The target is a winged helix-turn-helix transcriptional regulator from *Ignisphaera aggregans*, a member of a family best known for binding DNA; the sequence may cover only one domain of it.

Target sequence: MGVGSKRLLKLLSNVGTEFSFNDLLNISGLSSSTLRKYVKELVGMGYIVEKNGRYVISEKAKLVLEGEKLGHKIVSRDAAYLFTDEKGLPLPLVIDSVEKLYIAVRYGFVSSEIVIEHITRGYLTKWLSEVLGAHILAKHISNTKNIEEILKILEEYIGYHVQTTR

Starting minibinder, 76 residues: DDDDDDDDDFESLLELLGIEPEKQELPEEYKEALEKGKKRFLKAAKKAKKFIKKYPGDPFSKQLLEALKEYAKSFQ

Structure prediction before any mutation:
Amino acid sequence: MGVGSKRLLKLLSNVGTEFSFNDLLNISGLSSSTLRKYVKELVGMGYIVEKNGRYVISEKAKLVLEGEKLGHKIVSRDAAYLFTDEKGLPLPLVIDSVEKLYIAVRYGFVSSEIVIEHITRGYLTKWLSEVLGAHILAKHISNTKNIEEILKILEEYIGYHVQTTR
Amino acid sequence: DDDDDDDDDFESLLELLGIEPEKQELPEEYKEALEKGKKRFLKAAKKAKKFIKKYPGDPFSKQLLEALKEYAKSFQ
Repeated sequence: MGVGSKRLLKLLSNVGTEFSFNDLLNISGLSSSTLRKYVKELVGMGYIVEKNGRYVISEKAKLVLEGEKLGHKIVSRDAAYLFTDEKGLPLPLVIDSVEKLYIAVRYGFVSSEIVIEHITRGYLTKWLSEVLGAHILAKHISNTKNIEEILKILEEYIGYHVQTTR
Repeated sequence: DDDDDDDDDFESLLELLGIEPEKQELPEEYKEALEKGKKRFLKAAKKAKKFIKKYPGDPFSKQLLEALKEYAKSFQ
């Protein structure tokens, strides 16, 4: 995504959930041709959706914008999330941020089965929303039981770009 | 993906990460769960080390190394 398109995306936090091309023209100060280019890029990337001649901010954009604020937030060790093993004993993992959560899941420091169980029981999503304040992330995570989708959601949230094999 | 830990035990990983080992007395039933957790940790750490070695200049490699250190400290 180009620098201009990223700046337009961030501006969307100031225009509400639905808007027109003219609304964007008025607030951006861009020429019509430049704005059309950036709007086309945001639509093509799924950050806004064209609907009946207007645009709606997507859930993907809401996730990324929340991630800009909270994707690198670190909570105190006393507030860190605690996975438990099959015997109910705490795993010795310091999950004090979304980045730490991503790494733990991505590399298998915690099993996929435990991750899905903690989401299904509401433990992880409650921590995300109530401790970290990550309400949009918690919503997206709670709607899936697919570990690959969870990893993709976390990657978008923290701004990590998967450019190579990993 | 193998359970091969011939050269990469937990204490060797701590030394590589610059972390002083800390020994604690635990009930016998907890020792088995701790050792299984250490094996899972070492297997995951091997995958993380492969990424760091392949992409040493990548900003994610630095974040991954920091997480590895924090997780290793949590075992103590």

The site on the target combines a helical face, with R77 and the stretch from E99 to Y107, and the loops around it: D85 to D96, G108 to S111, and Y160 to T165. Much of it is greasy or aromatic, with charged residues such as K100, D96 and D85 around the edges.

The binder met this surface with two helices and the loop between them. On helix 2, Y30 lay against the target's L89, while R40, F41 and A44 gathered around G108 and F109. In the loop, Y55 hydrogen-bonded to the backbone of T165. On helix 3, F60 sat among Y102, I103, Y107 and Y160, and Y71 reached L93, I95 and K100. This design was the first incumbent. Every structure and every binding effect described here was computed by a structure prediction model that scores interfaces; nothing was measured.

The first design carried R to Y at position 40. In the incumbent, R40 hydrogen-bonded to the backbone of the target's G108 and lay against F109 and S111. Bottom line on R40Y: much poorer predicted binding. The model could not place the variant reliably, so there were no new contacts to read. One possible reason is that a large, stiff ring was a poor substitute for arginine's long, flexible chain.

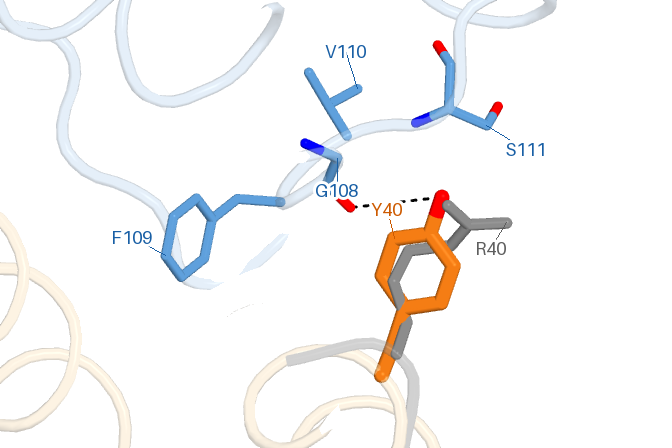
R40Y beside the target's G108, F109, V110 and S111, with the old side chain in gray, the new one in orange and the target in blue. Only one of the repeated predictions is pictured each time, with dashes for its possible hydrogen bonds; the discussion ignores those that don't recur across predictions.

Next came three mutations together: Y to F at position 30, F to Q at 41 and F to D at 60. Y30 had touched the target's L89, F41 had covered F109, and F60 had filled the space between Y102, I103, Y107 and Y160. Versus the incumbent, the triple variant is probably a much weaker binder. No dependable pose came back. Putting a negative charge where F60 had sat among greasy and aromatic residues is a likely contributor, but the three changes cannot be separated.

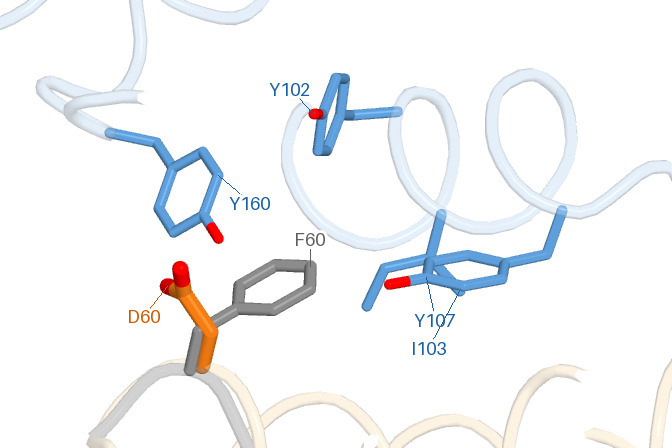
F60D, laid onto the earlier design's pose, near the target's Y102, I103, Y107 and Y160.

Position 40 then changed from R to G, with the starting design still the incumbent and R40 making the same contacts to G108, F109 and S111. Relative to the incumbent, R40G was predicted to weaken the association with the target greatly. Again the complex could not be placed with confidence. Glycine has no side chain to hydrogen-bond or to cover F109, which may explain the drop.

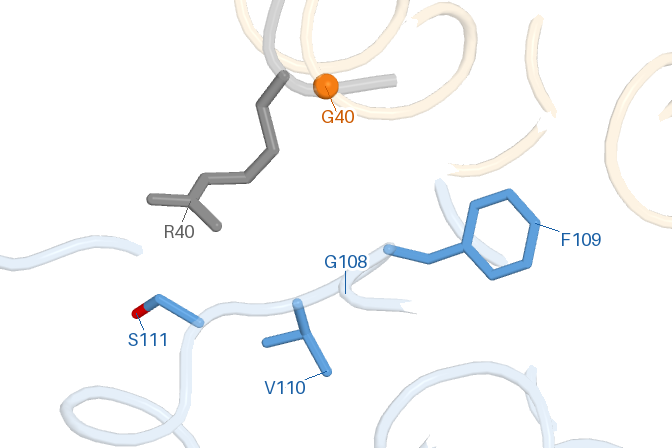
R40G at the target's G108, F109, V110 and S111.

The next design paired R to A at position 40 with S to H at position 74. S74 sat near the end of helix 3, against the target's P92. Bottom line on R40A with S74H: much poorer binding, by prediction. With no trustworthy pose, the pair cannot be untangled. Alanine, like glycine, is too short to replace arginine's contacts, so that half may have contributed.

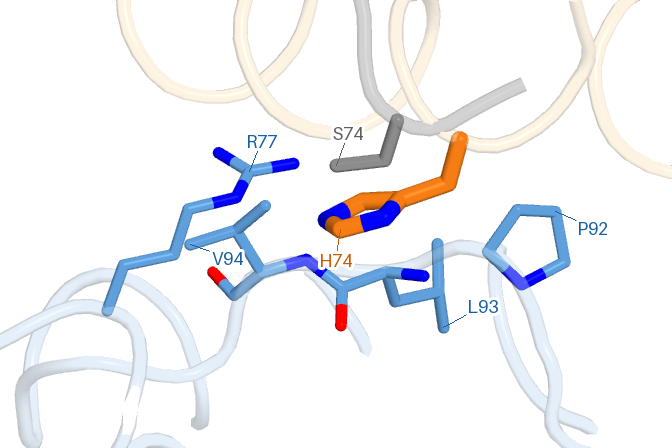
S74H, laid onto the earlier design's pose, with the target's R77, P92, L93 and V94.

Three mutations on helix 3 followed: F to L at position 60, L to F at 68 and E to W at 70. F60 held its aromatic cluster, L68 lay against the target's F109, and E70 made only slight contact with R77 and K100. Versus the incumbent, this variant is probably a much weaker binder. The model gave no pose worth interpreting. Leucine is greasy but lacks the flat ring of phenylalanine, which may matter beside Y102, Y107 and Y160, though the other two mutations could be equally to blame.

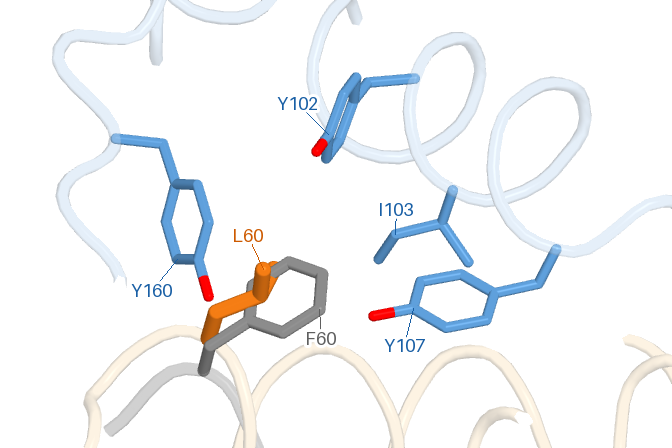
F60L in the neighborhood of the target's Y102, I103, Y107 and Y160.

In the loop, Y changed to L at position 55, removing the side chain that hydrogen-bonded to the backbone of T165. Relative to the incumbent, Y55L was predicted to weaken the association with the target greatly. No reliable pose emerged. Leucine cannot make a side-chain hydrogen bond, which may be part of the story, though one lost bond seems a thin explanation for so large a fall.

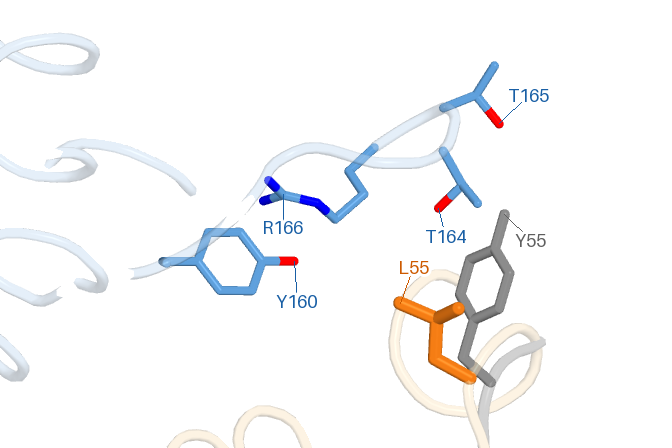
Y55L, laid onto the earlier design's pose, by the target's Y160, T164, T165 and R166.

S to H at position 74 now appeared alone, again replacing a small side chain that rested on P92. Bottom line on S74H: poorer predicted binding, a plain loss. This time there was a pose to read, and it looked richer: H74 hydrogen-bonded to the target's R77 and touched both P92 and V94, while the binder's F51 reached V162. The contacts do not explain the loss.

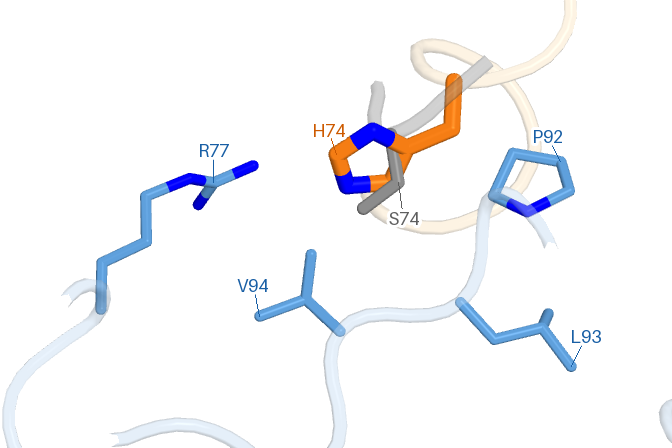
S74H alongside the target's R77, P92, L93 and V94.

The next design changed A to G at position 44, on helix 2, where the alanine had touched the target's G108 and F109. Versus the incumbent, the A44G variant is probably a far stronger binder. G44 itself kept only faint contact with Y107 and F109, but nearby R40 now lay against G108 as well, and F75 reached L93. Y71 lost its touch on A104. Removing a methyl group may have let the helix and R40 settle better against this part of the target. G44 was carried forward into the new incumbent.

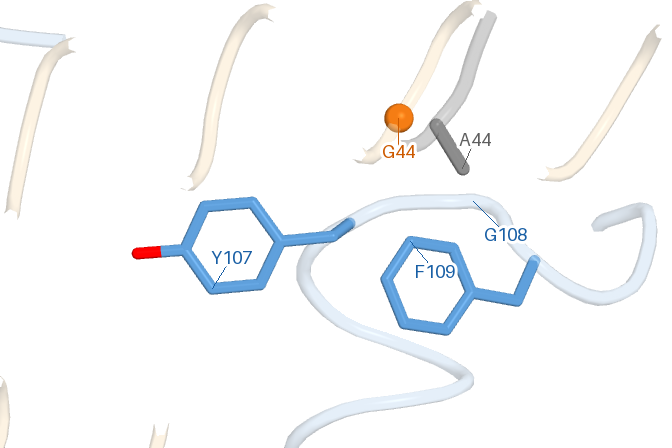
A44G near the target's Y107, G108 and F109.

On that background came R to Q at position 40 together with F to Y at position 51. R40 now spanned G108, F109, V110 and S111, and F51 lay against Q163. Relative to the incumbent, the pair was not predicted to alter the association with the target. Q40 hydrogen-bonded to the backbone of G108 but kept only F109 as a packing partner. Y51 gained a hydrogen bond to the backbone of Q163 and touched V162 and T165, while Y30 let go of L89. Gains and losses may have offset each other. The incumbent stayed.

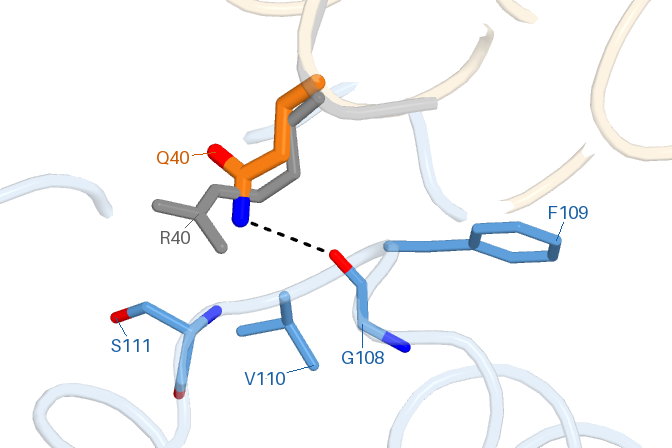
R40Q with the target's G108, F109, V110 and S111.

S to G at position 74 took away the small side chain resting on P92. Bottom line on S74G: binding unaffected, by prediction. G74 only grazed P92, which suggests that the serine had contributed little there. The incumbent was unchanged.

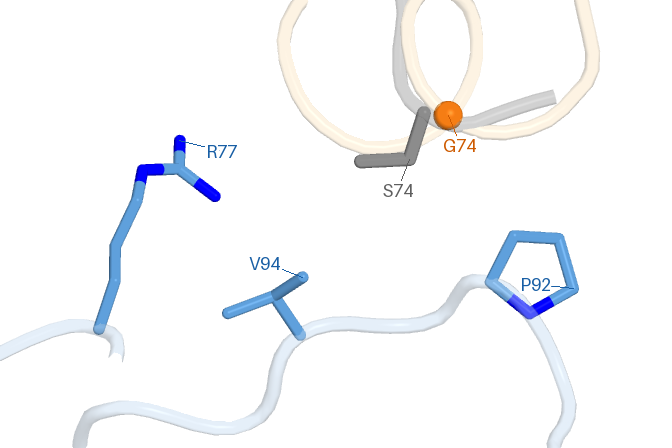
S74G facing the target's R77, P92 and V94.

Then three mutations arrived together: A to T at position 33, F to Y at 51 and Y to F at 71. A33 had made slight contact with the target's D85 and L89, F51 had rested on Q163, and Y71 had packed against L93, I95, K100 and F109 while hydrogen-bonding to the backbone of K100. Versus the incumbent, this variant is probably the stronger binder. T33 hydrogen-bonded to D85, Y51 to the backbone of Q163, and Y30 now to the backbone of P90. F71 gave up its hydrogen bond but kept all its packing. The new polar contacts may have outweighed the lost one, though no single mutation can take the credit. All three were carried forward.

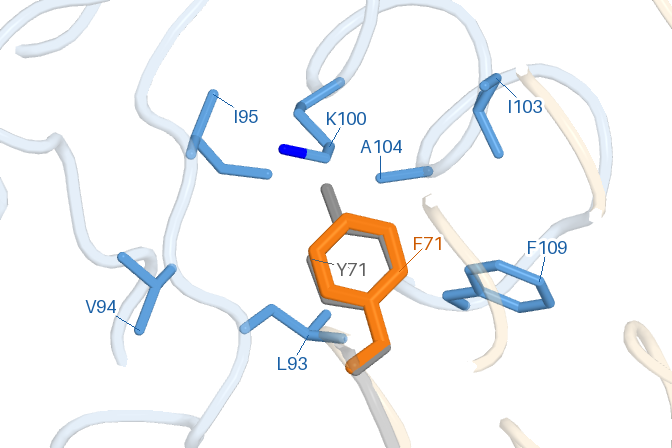
Y71F among the target's L93, V94, I95, K100, I103, A104 and F109.

The next pair was L to V at position 26 and Q to L at position 63. L26, in a loop, had no steady contact with the target; Q63 lay against E99 and Y160. Relative to the incumbent, the pair was predicted to strengthen the association with the target. V26 still touched nothing on the target, while L63 added I103 to its neighbors. A greasy side chain suits I103 and Y160, a plausible source of the gain, although L26V was never tested alone. Both mutations joined the incumbent.

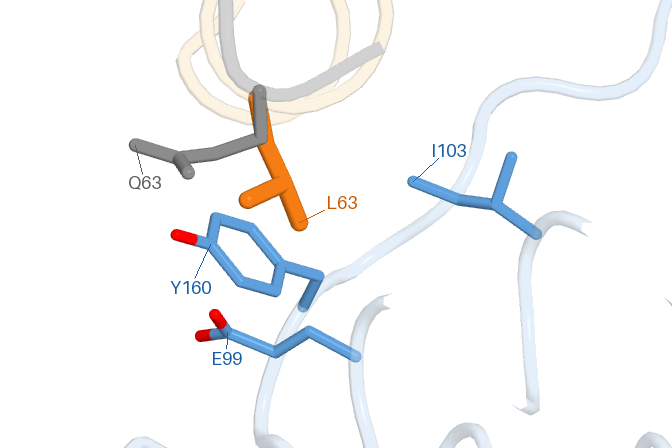
Q63L against the target's E99, I103 and Y160.

Three mutations followed: Y to Q at position 55, E to Y at 70 and F to L at 71. Y55 had packed on Q163 and hydrogen-bonded to the backbone of T164. E70 had formed a salt bridge with K100 while sitting near the like-charged D96, and F71 had covered L93, I95, K100 and F109. Bottom line on the trio: binding unaffected, as predicted by the model. Q55 kept only Q163, and L71 only L93 and F109, but Y70 hydrogen-bonded to D96 and touched V94 and K100. Those new contacts may have made up for the losses. The incumbent held.

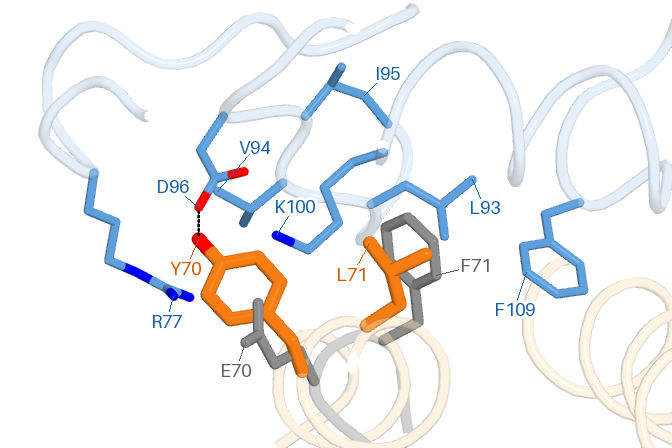
F71L and E70Y near the target's R77, L93, V94, I95, D96, K100 and F109.

P to M at position 59 came with F to L at position 75. P59 had lain on the target's Y160, and F75 on P92 and L93. Versus the incumbent, this variant is probably an equally good binder. M59 stayed on Y160 and L75 on P92, though L75 lost L93 and R40 lost much of its packing. Both new side chains are also greasy, which may be why the swaps were tolerated. Neither was adopted.

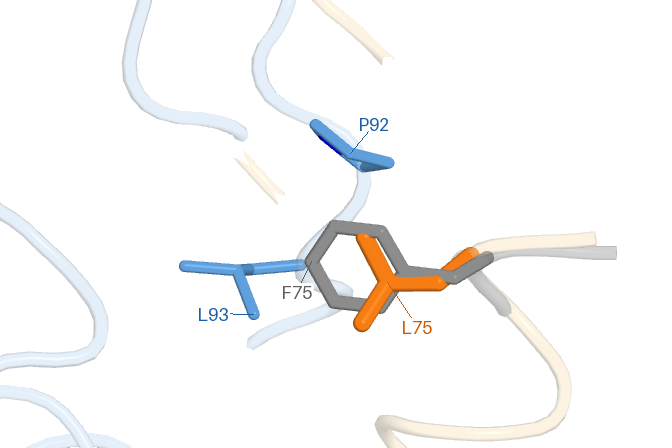
F75L beside the target's P92 and L93.

E to V at position 29 was joined by Y to N at position 55. E29 had only brushed L89, while Y55 had its packing on Q163 and its hydrogen bond to T164's backbone. Relative to the incumbent, the pair was not predicted to alter the association with the target. V29 still only brushed L89, N55 scarcely reached Q163, and contacts from Y51 to T165 and from P59 to Y160 disappeared. The contacts do not explain why this cost nothing. The incumbent remained.

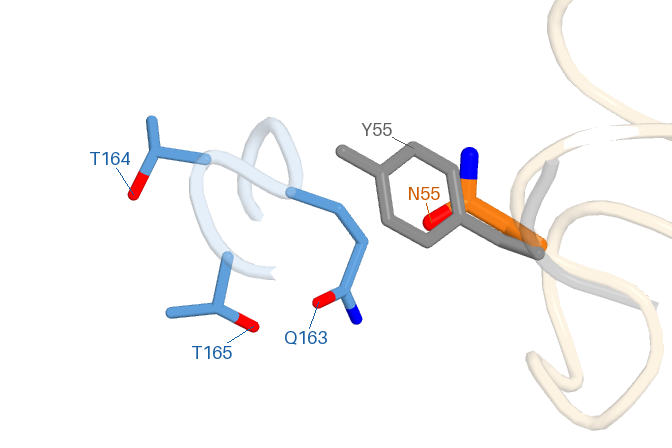
N in place of Y at position 55, with the target's Q163, T164 and T165.

The last design combined R to H at position 40, F to Y at 41 and E to K at 70. R40 had its hydrogen bond to G108's backbone and its packing from G108 to S111, F41 covered F109, and E70 paired with K100. Bottom line on this trio: binding unaffected, by prediction. H40 kept the hydrogen bond and F109, Y41 stayed on F109, and K70 switched its salt bridge to D96. Keeping the main contacts around F109 may explain the even result. None of the three was adopted.

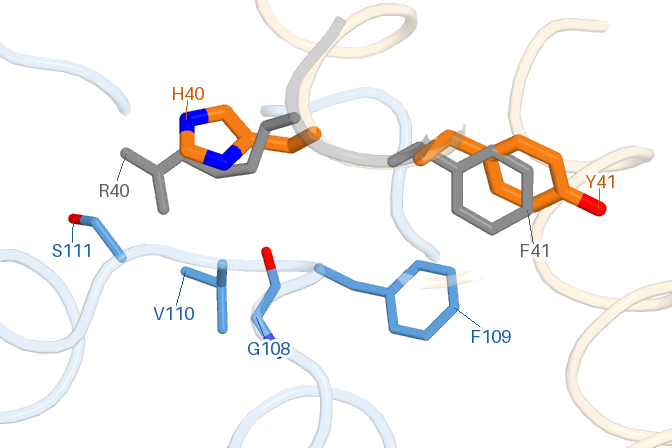
R40H and F41Y around the target's G108, F109, V110 and S111.

The overall best was therefore the incumbent carrying L26V, A33T, A44G, F51Y, Q63L and Y71F, predicted to bind far better than the starting design.

Final sequence: DDDDDDDDDFESLLELLGIEPEKQEVPEEYKETLEKGKKRFLKGAKKAKKYIKKYPGDPFSKLLLEALKEFAKSFQ

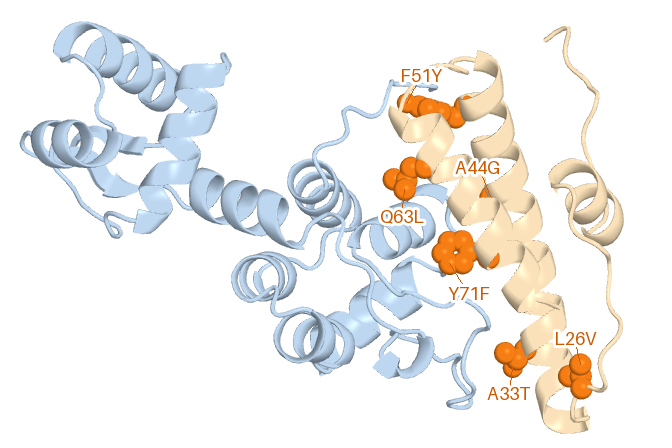
The whole final complex, with the target in pale blue, the binder in pale orange and the side chains that differ from the start as orange spheres.

What does this target want from a binder? The predictions favor a greasy, partly aromatic helix 3: F60 among Y102, I103, Y107 and Y160, L63 beside I103 and Y160, and F71 over L93, I95 and F109. Replacing F60 with aspartate or leucine went with large losses, always in company. Leucine at 71 was tolerated in a mixed design. On helix 2, the clearest single gain was glycine at 44, close to G108 and F109. At 40, a side chain that hydrogen-bonds to G108's backbone looks safest: arginine did so, and glutamine and histidine held level in later, mixed designs, whereas tyrosine and glycine alone cost the starting design heavily. Polar groups at 33 and 51, facing D85 and Q163, came with an improvement but were not isolated. Position 55 is less settled: leucine was costly at the start, yet glutamine and asparagine passed later in combinations. At 70, near both K100 and D96, either charge can find a partner. At 74, small is enough, and histidine is best avoided despite its apparent extra contacts.